# Mutations in an antibody Fv directed at a DUF3223 domain

The target is a DUF3223 domain-containing protein from Pseudomonadota.

Target sequence: MAKAQPIEIAGHEFARKADALAFMKVMLNRYRPGDIVSTVDGAFLVEALKRHPDATSKIGPGVRNFEVRSADYGTQCFWILRTDGSEERFSYKKCV

Starting Fv, numbered sequentially along each chain: VH: DVKLVESGGGLVKLGGSLKLSCAASGFTSNSGFESWVRQTPEKRLELVATIYIGNGLIYHPDTMKGRFTISRDNAKNTLYLQMSSLKSEDTALYYCARTTLSGRLIYDYWGQGTTLTVSS VL: DVVMTQTPLSLPVSLGDPASISCRSSQSLLHPNGNNYLHWYLQKPGQSPKLLIYKASKRASGVPDKFSGSGSGTDFTLKISRVEAEDQGVYFCSQSYDESVTFGGGTKLEIK

Predicted starting complex, target first:
Amino acid sequence: MAKAQPIEIAGHEFARKADALAFMKVMLNRYRPGDIVSTVDGAFLVEALKRHPDATSKIGPGVRNFEVRSADYGTQCFWILRTDGSEERFSYKKCV
Amino acid sequence: DVKLVESGGGLVKLGGSLKLSCAASGFTSNSGFESWVRQTPEKRLELVATIYIGNGLIYHPDTMKGRFTISRDNAKNTLYLQMSSLKSEDTALYYCARTTLSGRLIYDYWGQGTTLTVSS
Amino acid sequence: DVVMTQTPLSLPVSLGDPASISCRSSQSLLHPNGNNYLHWYLQKPGQSPKLLIYKASKRASGVPDKFSGSGSGTDFTLKISRVEAEDQGVYFCSQSYDESVTFGGGTKLEIK
Repeated sequence: MAKAQPIEIAGHEFARKADALAFMKVMLNRYRPGDIVSTVDGAFLVEALKRHPDATSKIGPGVRNFEVRSADYGTQCFWILRTDGSEERFSYKKCV
Repeated sequence: DVKLVESGGGLVKLGGSLKLSCAASGFTSNSGFESWVRQTPEKRLELVATIYIGNGLIYHPDTMKGRFTISRDNAKNTLYLQMSSLKSEDTALYYCARTTLSGRLIYDYWGQGTTLTVSS
Repeated sequence: DVVMTQTPLSLPVSLGDPASISCRSSQSLLHPNGNNYLHWYLQKPGQSPKLLIYKASKRASGVPDKFSGSGSGTDFTLKISRVEAEDQGVYFCSQSYDESVTFGGGTKLEIK
């Protein structure tokens, strides 16, 4: 079995990737579609987003904040609101 | 080792403007928050504004919106507060404060403060 | 806004005696992650505030264990087991449940 490696995101330490995923799932579920993500949670998401395989394109000119929006089948996801007014969704699961 | 030094305070007329600075040194992480927190003559502490050092996400309380603007020059490790349309109730000692704990606004570092006096 | 109410406002204490300060919030500070986002700061005369206790009960680096914090939800207490002259100052509670940070009105601790 591969040994789990600890992960640190925005000053939060997680013993395993699964712990970081659970943390972000709980975070997402504290919001409803249309909500703007708080500055504190947004700071965490910025650092998580830097770990995304497509981080450069997802971030683009810069992140202004985040929003939660409806997704398929009654689910929801995070959306990046960029400094130039453009927007894009991202999967927090790919950030670990 | 770690240090926060505020500057730029002074005496300003009603309706005037002033820019405060806070020079940070000795910090090795860019994952924290910096805030301006003021202490009124009645000794009450109030949050004025917050910035996330990592990318510049900003929070202003509703009572501060439109008159105060927080910014940061990460190359100089210097935090700013641009204040305009100053009122007598803005007279206070302005601290910069920083957190390094757990991604929450828990201020484990404070500067010595710089005083703003707003005169009529 | 979350209103923080401290009692007492003034706390004269004999040297060597224990002290206790209460802080109440208008809303629960117990986050779904299990943490209480209630913190205590000490401002000694002529100095800036210094963090003593965070997340209700955790001592900041370098803070002696004579300081202890307790409570959950809306009611919190700071205790000092034996007051010394260097403990004089104003104690503030603060909440940071989210991005809106508010402070209590302070408790001035003096040696009588």

All structures and binding changes described here are computed predictions, not measurements.

## VH Ser31Lys, Phe33Tyr, Tyr59Gln and Ser102Asp

In the starting design, VH Phe33 packs against target Val40 and Ala43, and VH Tyr59 against Thr39. VH Ser102 grazes target Ala10, Gly11 and His12, while VH Ser31 has no stable contact. This variant is a clear loser for predicted binding, by a wide margin. No reliable pose emerges. A hydroxyl added at VH 33 may suit the nonpolar patch poorly, but the mutations cannot be separated.

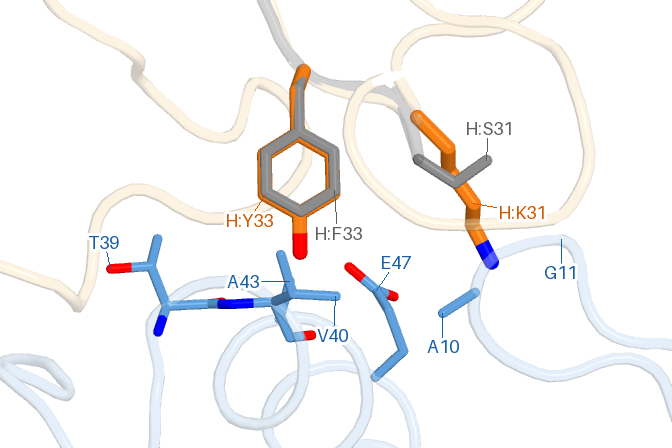
VH Phe33Tyr and Ser31Lys are overlaid on the earlier pose, with old side chains gray, new ones orange and target residues, including Val40, Ala43 and Glu47, blue. Here and below, any dashes link polar atoms that lie close in one sampled model; only those that persist from model to model count as bonds in the text.

## VH Tyr59Lys and Ser102Gly with VL Pro32Phe

VH Tyr59 rests on target Thr39, VH Ser102 skims the target loop at Ala10, and VL Pro32 brushes target Arg30. The verdict is greatly reduced predicted binding. The complex cannot be placed with confidence. Losing the ring at VH 59, or reshaping CDR-L1 by removing its proline, could be responsible.

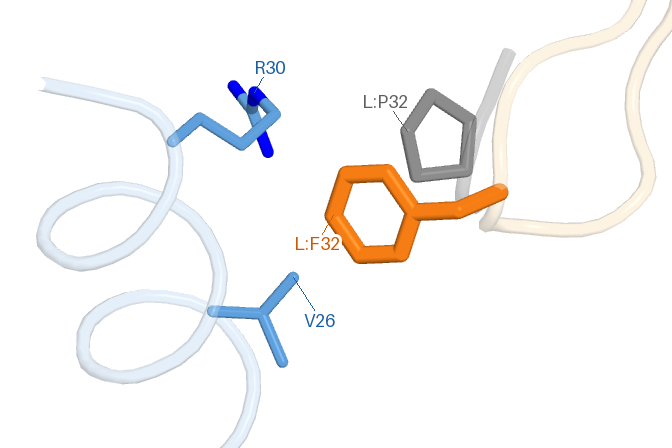
VL Pro32Phe is overlaid on the earlier pose beside target Val26 and Arg30.

## VH Tyr52Val, Leu57Gln, Tyr59Phe and Gly103Ala

In CDR-H2, Tyr52 packs against target Ala43 and Glu47 and hydrogen-bonds to the latter, Leu57 covers target Gly42, Ala43 and Val46, and Tyr59 meets Thr39. VH Gly103 grazes target Ala10, His12 and Val40. These mutations severely hurt predicted binding, leaving no dependable pose. Valine cannot supply the tyrosine's hydrogen bond, and glutamine puts a polar group on a nonpolar helical face, so both are plausible causes.

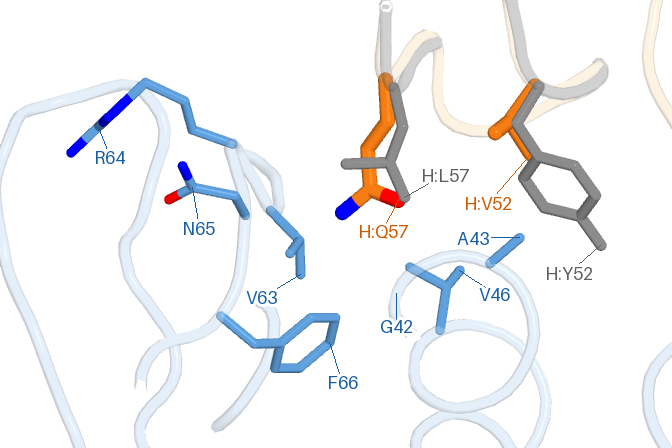
VH Leu57Gln and Tyr52Val are overlaid on the earlier pose near target Gly42, Ala43, Val46 and Val63.

## VH Tyr52Gln, Leu57Val and Arg104Tyr

VH Tyr52 and Leu57 share target Ala43, while VH Arg104 lies against target Val40, close to the like charge of Arg30. The variant is predicted to bind far less strongly than the current lead. Its placement is uncertain. Any relief of charge repulsion is perhaps outweighed by losing the aromatic ring and shortening the leucine.

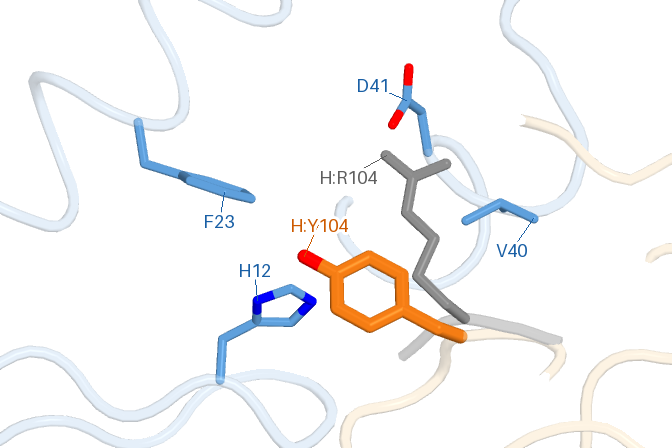
VH Arg104Tyr is overlaid on the earlier pose among target His12, Phe23, Val40 and Asp41.

## VH Asn55Asp with VL Pro32Gly and Asp98Gln

VH Asn55 contacts target Val46 and hydrogen-bonds to the Val63 backbone. VL Asp98 hydrogen-bonds to target Ser38, and VL Pro32 lightly touches Arg30. The combination ranks as a heavy loser for predicted binding, and no credible pose is found. Aspartate lacks the amide donor of asparagine, and glycine may loosen CDR-L1, though neither effect is isolated.

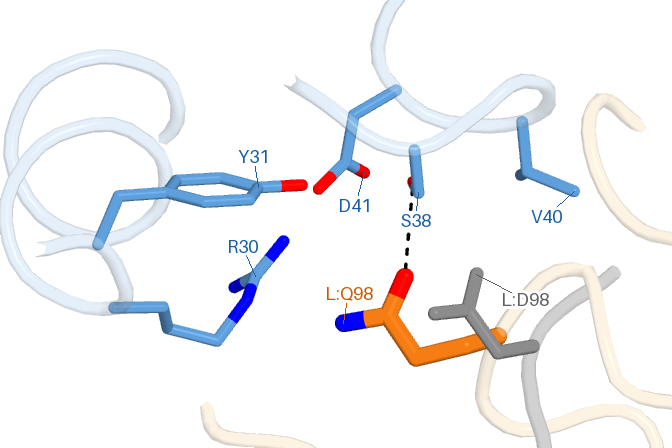
VL Asp98Gln is shown with target Arg30, Ser38, Val40 and Asp41.

## VH Gly103Tyr and Arg104Lys with VL Asp98Tyr

In CDR-H3, Gly103 skims target Ala10, His12 and Val40, and Arg104 packs against Val40. VL Asp98 hydrogen-bonds to target Ser38. The prediction is sharply reduced binding. Without a trustworthy pose the cause is uncertain, but tyrosines may crowd sites that held much smaller residues.

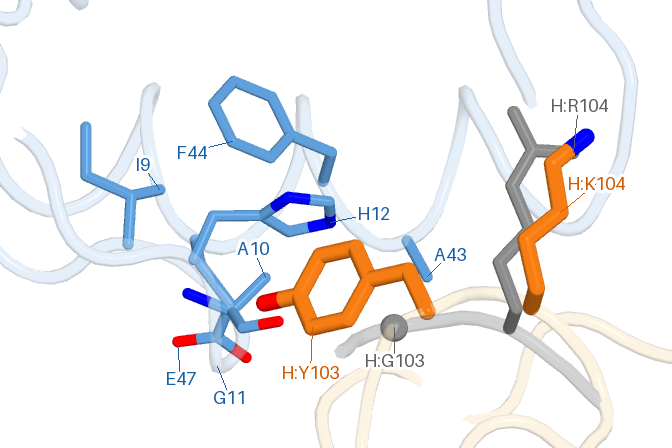
VH Gly103Tyr and Arg104Lys are overlaid on the earlier pose near target Ala10, His12, Ala43 and Phe44.

## VH Tyr52Arg, Tyr59Ile and Leu105Val

VH Tyr52 engages target Ala43 and Glu47, VH Tyr59 contacts Thr39, and VH Leu105 rests on Val40. Replacing them does great harm to predicted binding, and the Fv finds no well-defined position. Arginine could in principle pair with target Glu47, but charge apparently cannot compensate for the packing these mutations are likely to remove.

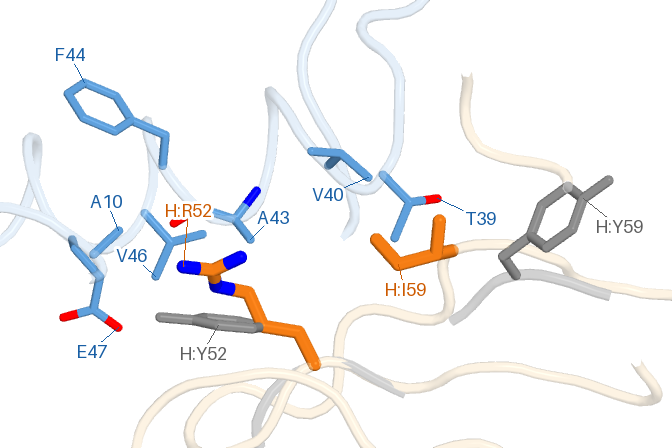
VH Tyr52Arg and Tyr59Ile are overlaid on the earlier pose beside target Thr39, Ala43 and Glu47.

## VH Ser31Asn and Gly56Asn with VL Glu99Asp

Neither VH Ser31 nor Gly56 holds a stable contact. VL Glu99, in CDR-L3, packs against target Ser38 and Thr39 and hydrogen-bonds to the side chain and backbone of Thr39. The variant is predicted to bind far more strongly than the current lead, and it replaces that design.

VL Asp99 keeps these interactions and adds a hydrogen bond to the target Val40 backbone. VH Asn31 grazes target Glu47, while VH Asn56 has no steady partner. The shorter acid may be better placed to accept bonds from backbone amides where the target helix begins, although all three mutations share the credit and are carried forward.

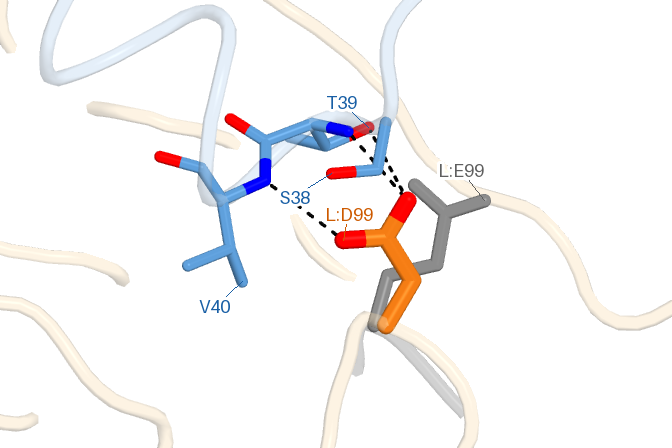
VL Glu99Asp is shown with target Ser38, Thr39 and Val40.

## VH Asn55Arg and Ser102Tyr with VL Asp98Leu

In the current lead, VH Asn55 packs against target Val46, VH Ser102 skims Ala10 to His12, and VL Asp98 only brushes Val40. This set loses by a large margin in predicted binding.

The pose shifts, and VH Tyr52 no longer packs against target Glu47. VH Arg55 still reaches Val46 but approaches target Lys50, suggesting charge repulsion. VH Tyr102 has no stable contact, and VL Leu98 only grazes target Ser38, Val40 and Asp41.

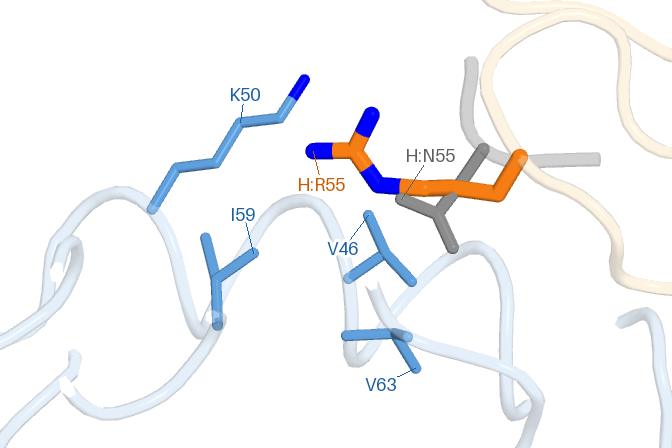
VH Asn55Arg is shown with target Val46, Lys50, Ile59 and Val63.

## VH Gly32Ala, Ile53Val and Gly103Thr with VL Asn33Asp

Of these residues, only VH Gly103 reaches the target, lightly touching Ala10, His12 and Val40. The verdict is improved predicted binding, and the variant becomes the current lead with all four mutations.

VH Thr103 packs against target His12, and the unchanged VL Pro32 now packs against Arg30. Threonine may fill space that glycine leaves empty. The other new residues make no stable contact, but could contribute by shaping their loops.

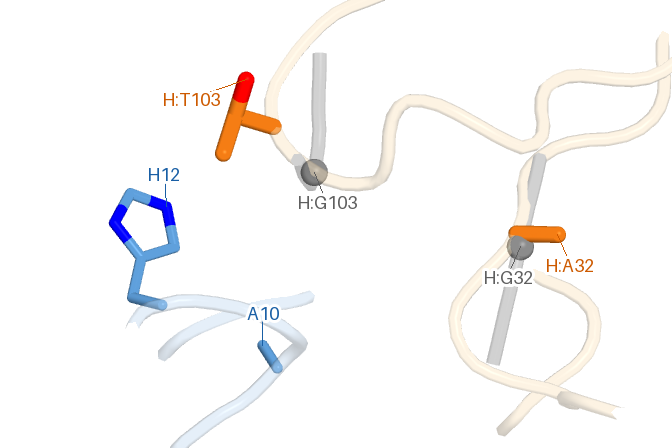
VH Gly103Thr and Gly32Ala are shown with target Ala10 and His12.

## VH Phe33Tyr, Asn56His and Leu57Arg

VH Phe33 now covers target Thr39, Val40 and Ala43. VH Leu57 spans target Gly42, Ala43, Val46 and Val63, the last of which VH Asn56 brushes. The mutations badly hurt predicted binding, and no convincing pose remains. A hydroxyl and a positive charge are probably costly to bury against this largely nonpolar surface.

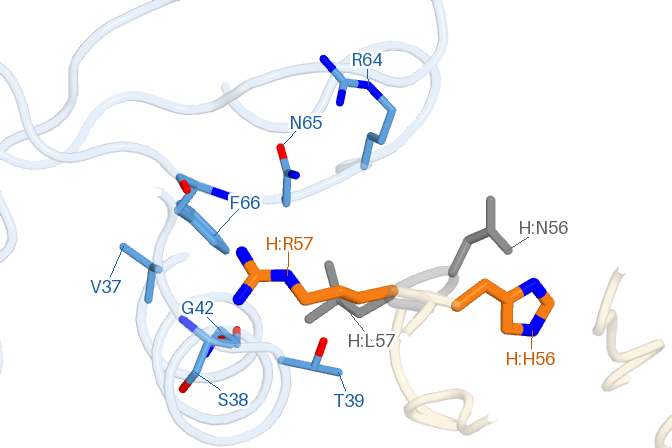
VH Leu57Arg and Asn56His are overlaid on the earlier pose near target Thr39, Gly42, Arg64 and Asn65.

## VH Asn31Asp, Phe33Asp and Tyr52Met

VH Asn31 rests on target Ala10, while VH Phe33 and Tyr52 cover the helical surface from Thr39 to Glu47. Predicted binding is much weaker than for the current lead. The pose is unreliable, plausibly because the aromatic rings and the hydrogen bond to target Glu47 are removed while negative charge is added.

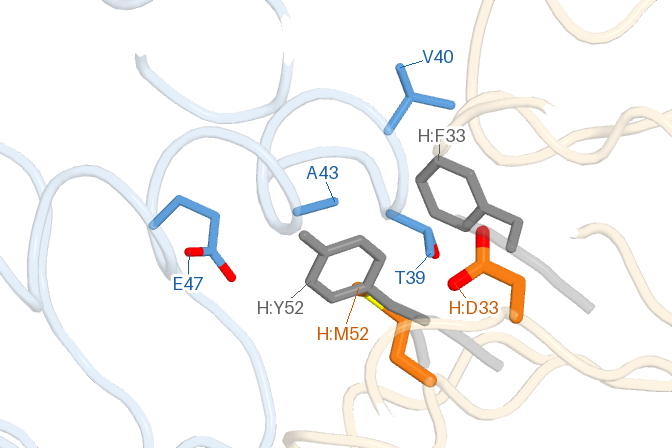
VH Tyr52Met and Phe33Asp are shown with target Thr39, Val40, Ala43 and Glu47.

## VH Asn55Ser and Tyr59Phe with VL Asp98Ser

VH Asn55 contacts target Val46, VH Tyr59 now only grazes Thr39, and VL Asp98 again hydrogen-bonds to Ser38. This variant counts as roughly neutral for predicted binding and is not adopted.

VH Ser55 loses its contact, VL Ser98 merely brushes target Ser38 and Val40, and VH Leu57 stops packing against Val63. Meanwhile VH Phe59 packs against target Thr39, VH Asn56 against Thr83 and VH Thr103 against Ala10. Gains may offset losses, and neither the VH 59 hydroxyl nor the bond to Ser38 appears essential.

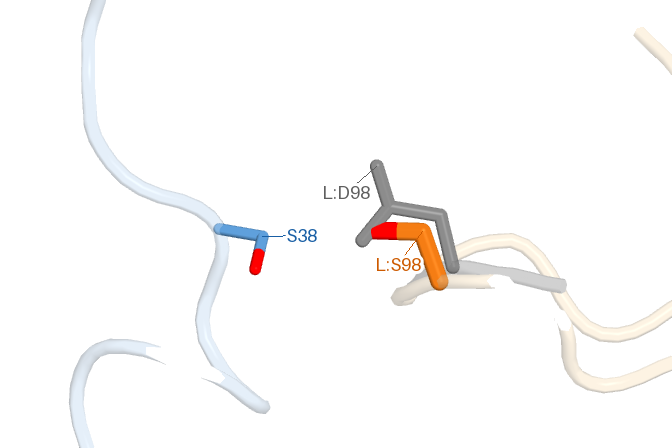
VL Asp98Ser is shown with target Ser38.

## VH Phe33Asp, Tyr52Val and Asn55Thr

VH Phe33 and Tyr52 converge on target Ala43, with VH Asn55 further along at Val46. The predicted outcome is a steep fall in binding, with no secure pose. Since position 55 accommodates serine, removal of the aromatic pair is the likelier cause.

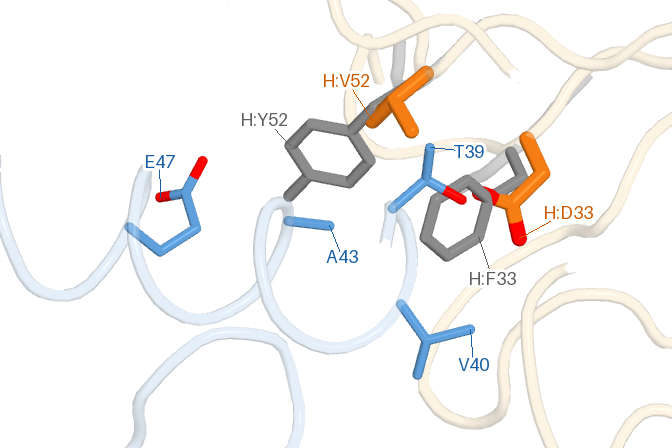
VH Tyr52Val and Phe33Asp are shown with target Thr39, Val40, Ala43 and Glu47.

## VH Ser102Ala and Asp108Phe with VL Lys58Asn

VH Ser102 skims target Ala10 and Gly11, whereas VH Asp108 and VL Lys58 have no stable contact. The mutations leave predicted binding essentially unchanged, and the current lead stands. VH Ala102 grazes the same residues and His12, and the other positions still have no steady partner. The serine hydroxyl seems to contribute little.

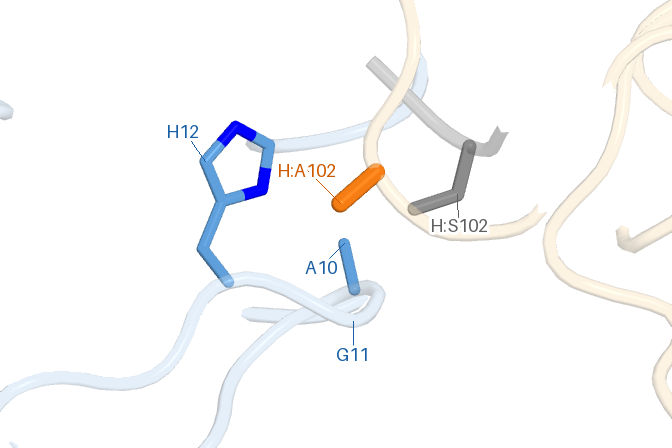
VH Ser102Ala is shown with target Ala10, Gly11 and His12.

## VH Arg104Tyr and Leu105His with VL Asp98Glu

VH Arg104 and Leu105 both pack against target Val40, the arginine still near Arg30, and VL Asp98 hydrogen-bonds to Ser38. The variant is expected to bind less strongly than the current lead.

VH Tyr104 and His105 both retain contact with Val40, and the like-charge pairing disappears, but VL Glu98 only brushes target Ser38 and Val40. Because the bond to Ser38 is dispensable in another variant, a poorer fit of the new rings against Val40 may matter more. The contacts do not settle this.

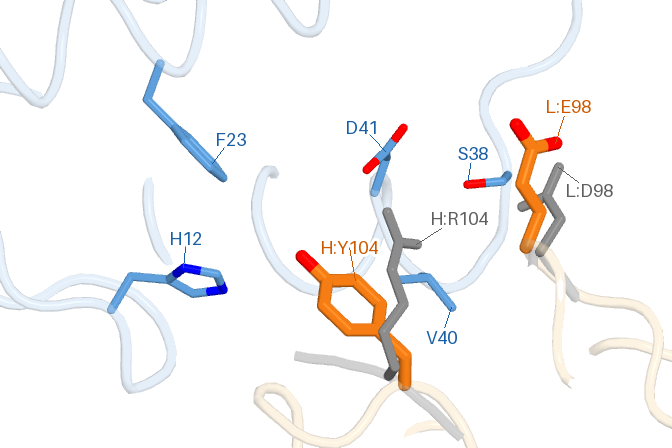
VH Arg104Tyr and VL Asp98Glu are shown with target His12, Phe23, Ser38, Val40 and Asp41.

## The final design

The best design carries VH Ser31Asn, Gly32Ala, Ile53Val, Gly56Asn and Gly103Thr with VL Asn33Asp and Glu99Asp. Its interface is modelled with confidence, and its predicted binding far exceeds that of the starting Fv.

Final sequence: VH: DVKLVESGGGLVKLGGSLKLSCAASGFTSNNAFESWVRQTPEKRLELVATIYVGNNLIYHPDTMKGRFTISRDNAKNTLYLQMSSLKSEDTALYYCARTTLSTRLIYDYWGQGTTLTVSS VL: DVVMTQTPLSLPVSLGDPASISCRSSQSLLHPDGNNYLHWYLQKPGQSPKLLIYKASKRASGVPDKFSGSGSGTDFTLKISRVEAEDQGVYFCSQSYDDSVTFGGGTKLEIK

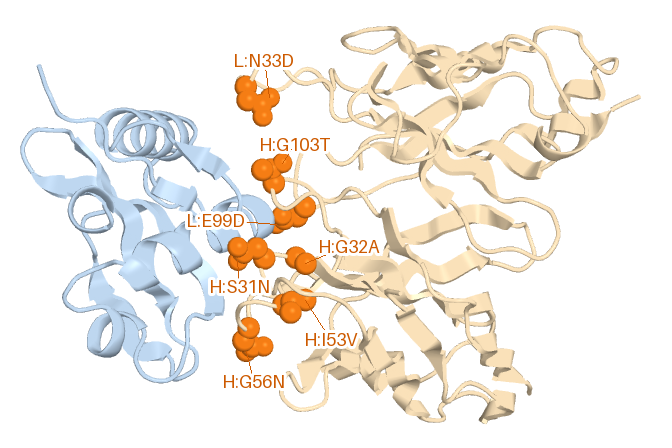
The final complex is shown with the target pale blue, the binder pale orange and the mutated side chains as orange spheres.

## What the target asks of a binder

The predictions favor nonpolar and aromatic cover for the target's helical surface from Thr39 to Glu47. VH Phe33 and Leu57 supply this, as does VH Tyr52, which also hydrogen-bonds to target Glu47. Every variant altering one of these three fares far worse in the predictions, although always alongside other mutations.

Around that core, the favored residues are a short acid at VL 99 to bond with target Thr39 and the Val40 backbone, threonine at VH 103 against His12, and proline at VL 32 against Arg30. VH Arg104 and Leu105 are best retained on target Val40, despite the nearby Arg30.

The periphery appears to tolerate serine at VH 55 and VL 98, alanine at VH 102 and phenylalanine at VH 59. The predictions argue against charged residues at VH 33, 52 and 57, an added hydroxyl at VH 33, positive charge near target Lys50, and bulky rings at VH 102 and 103.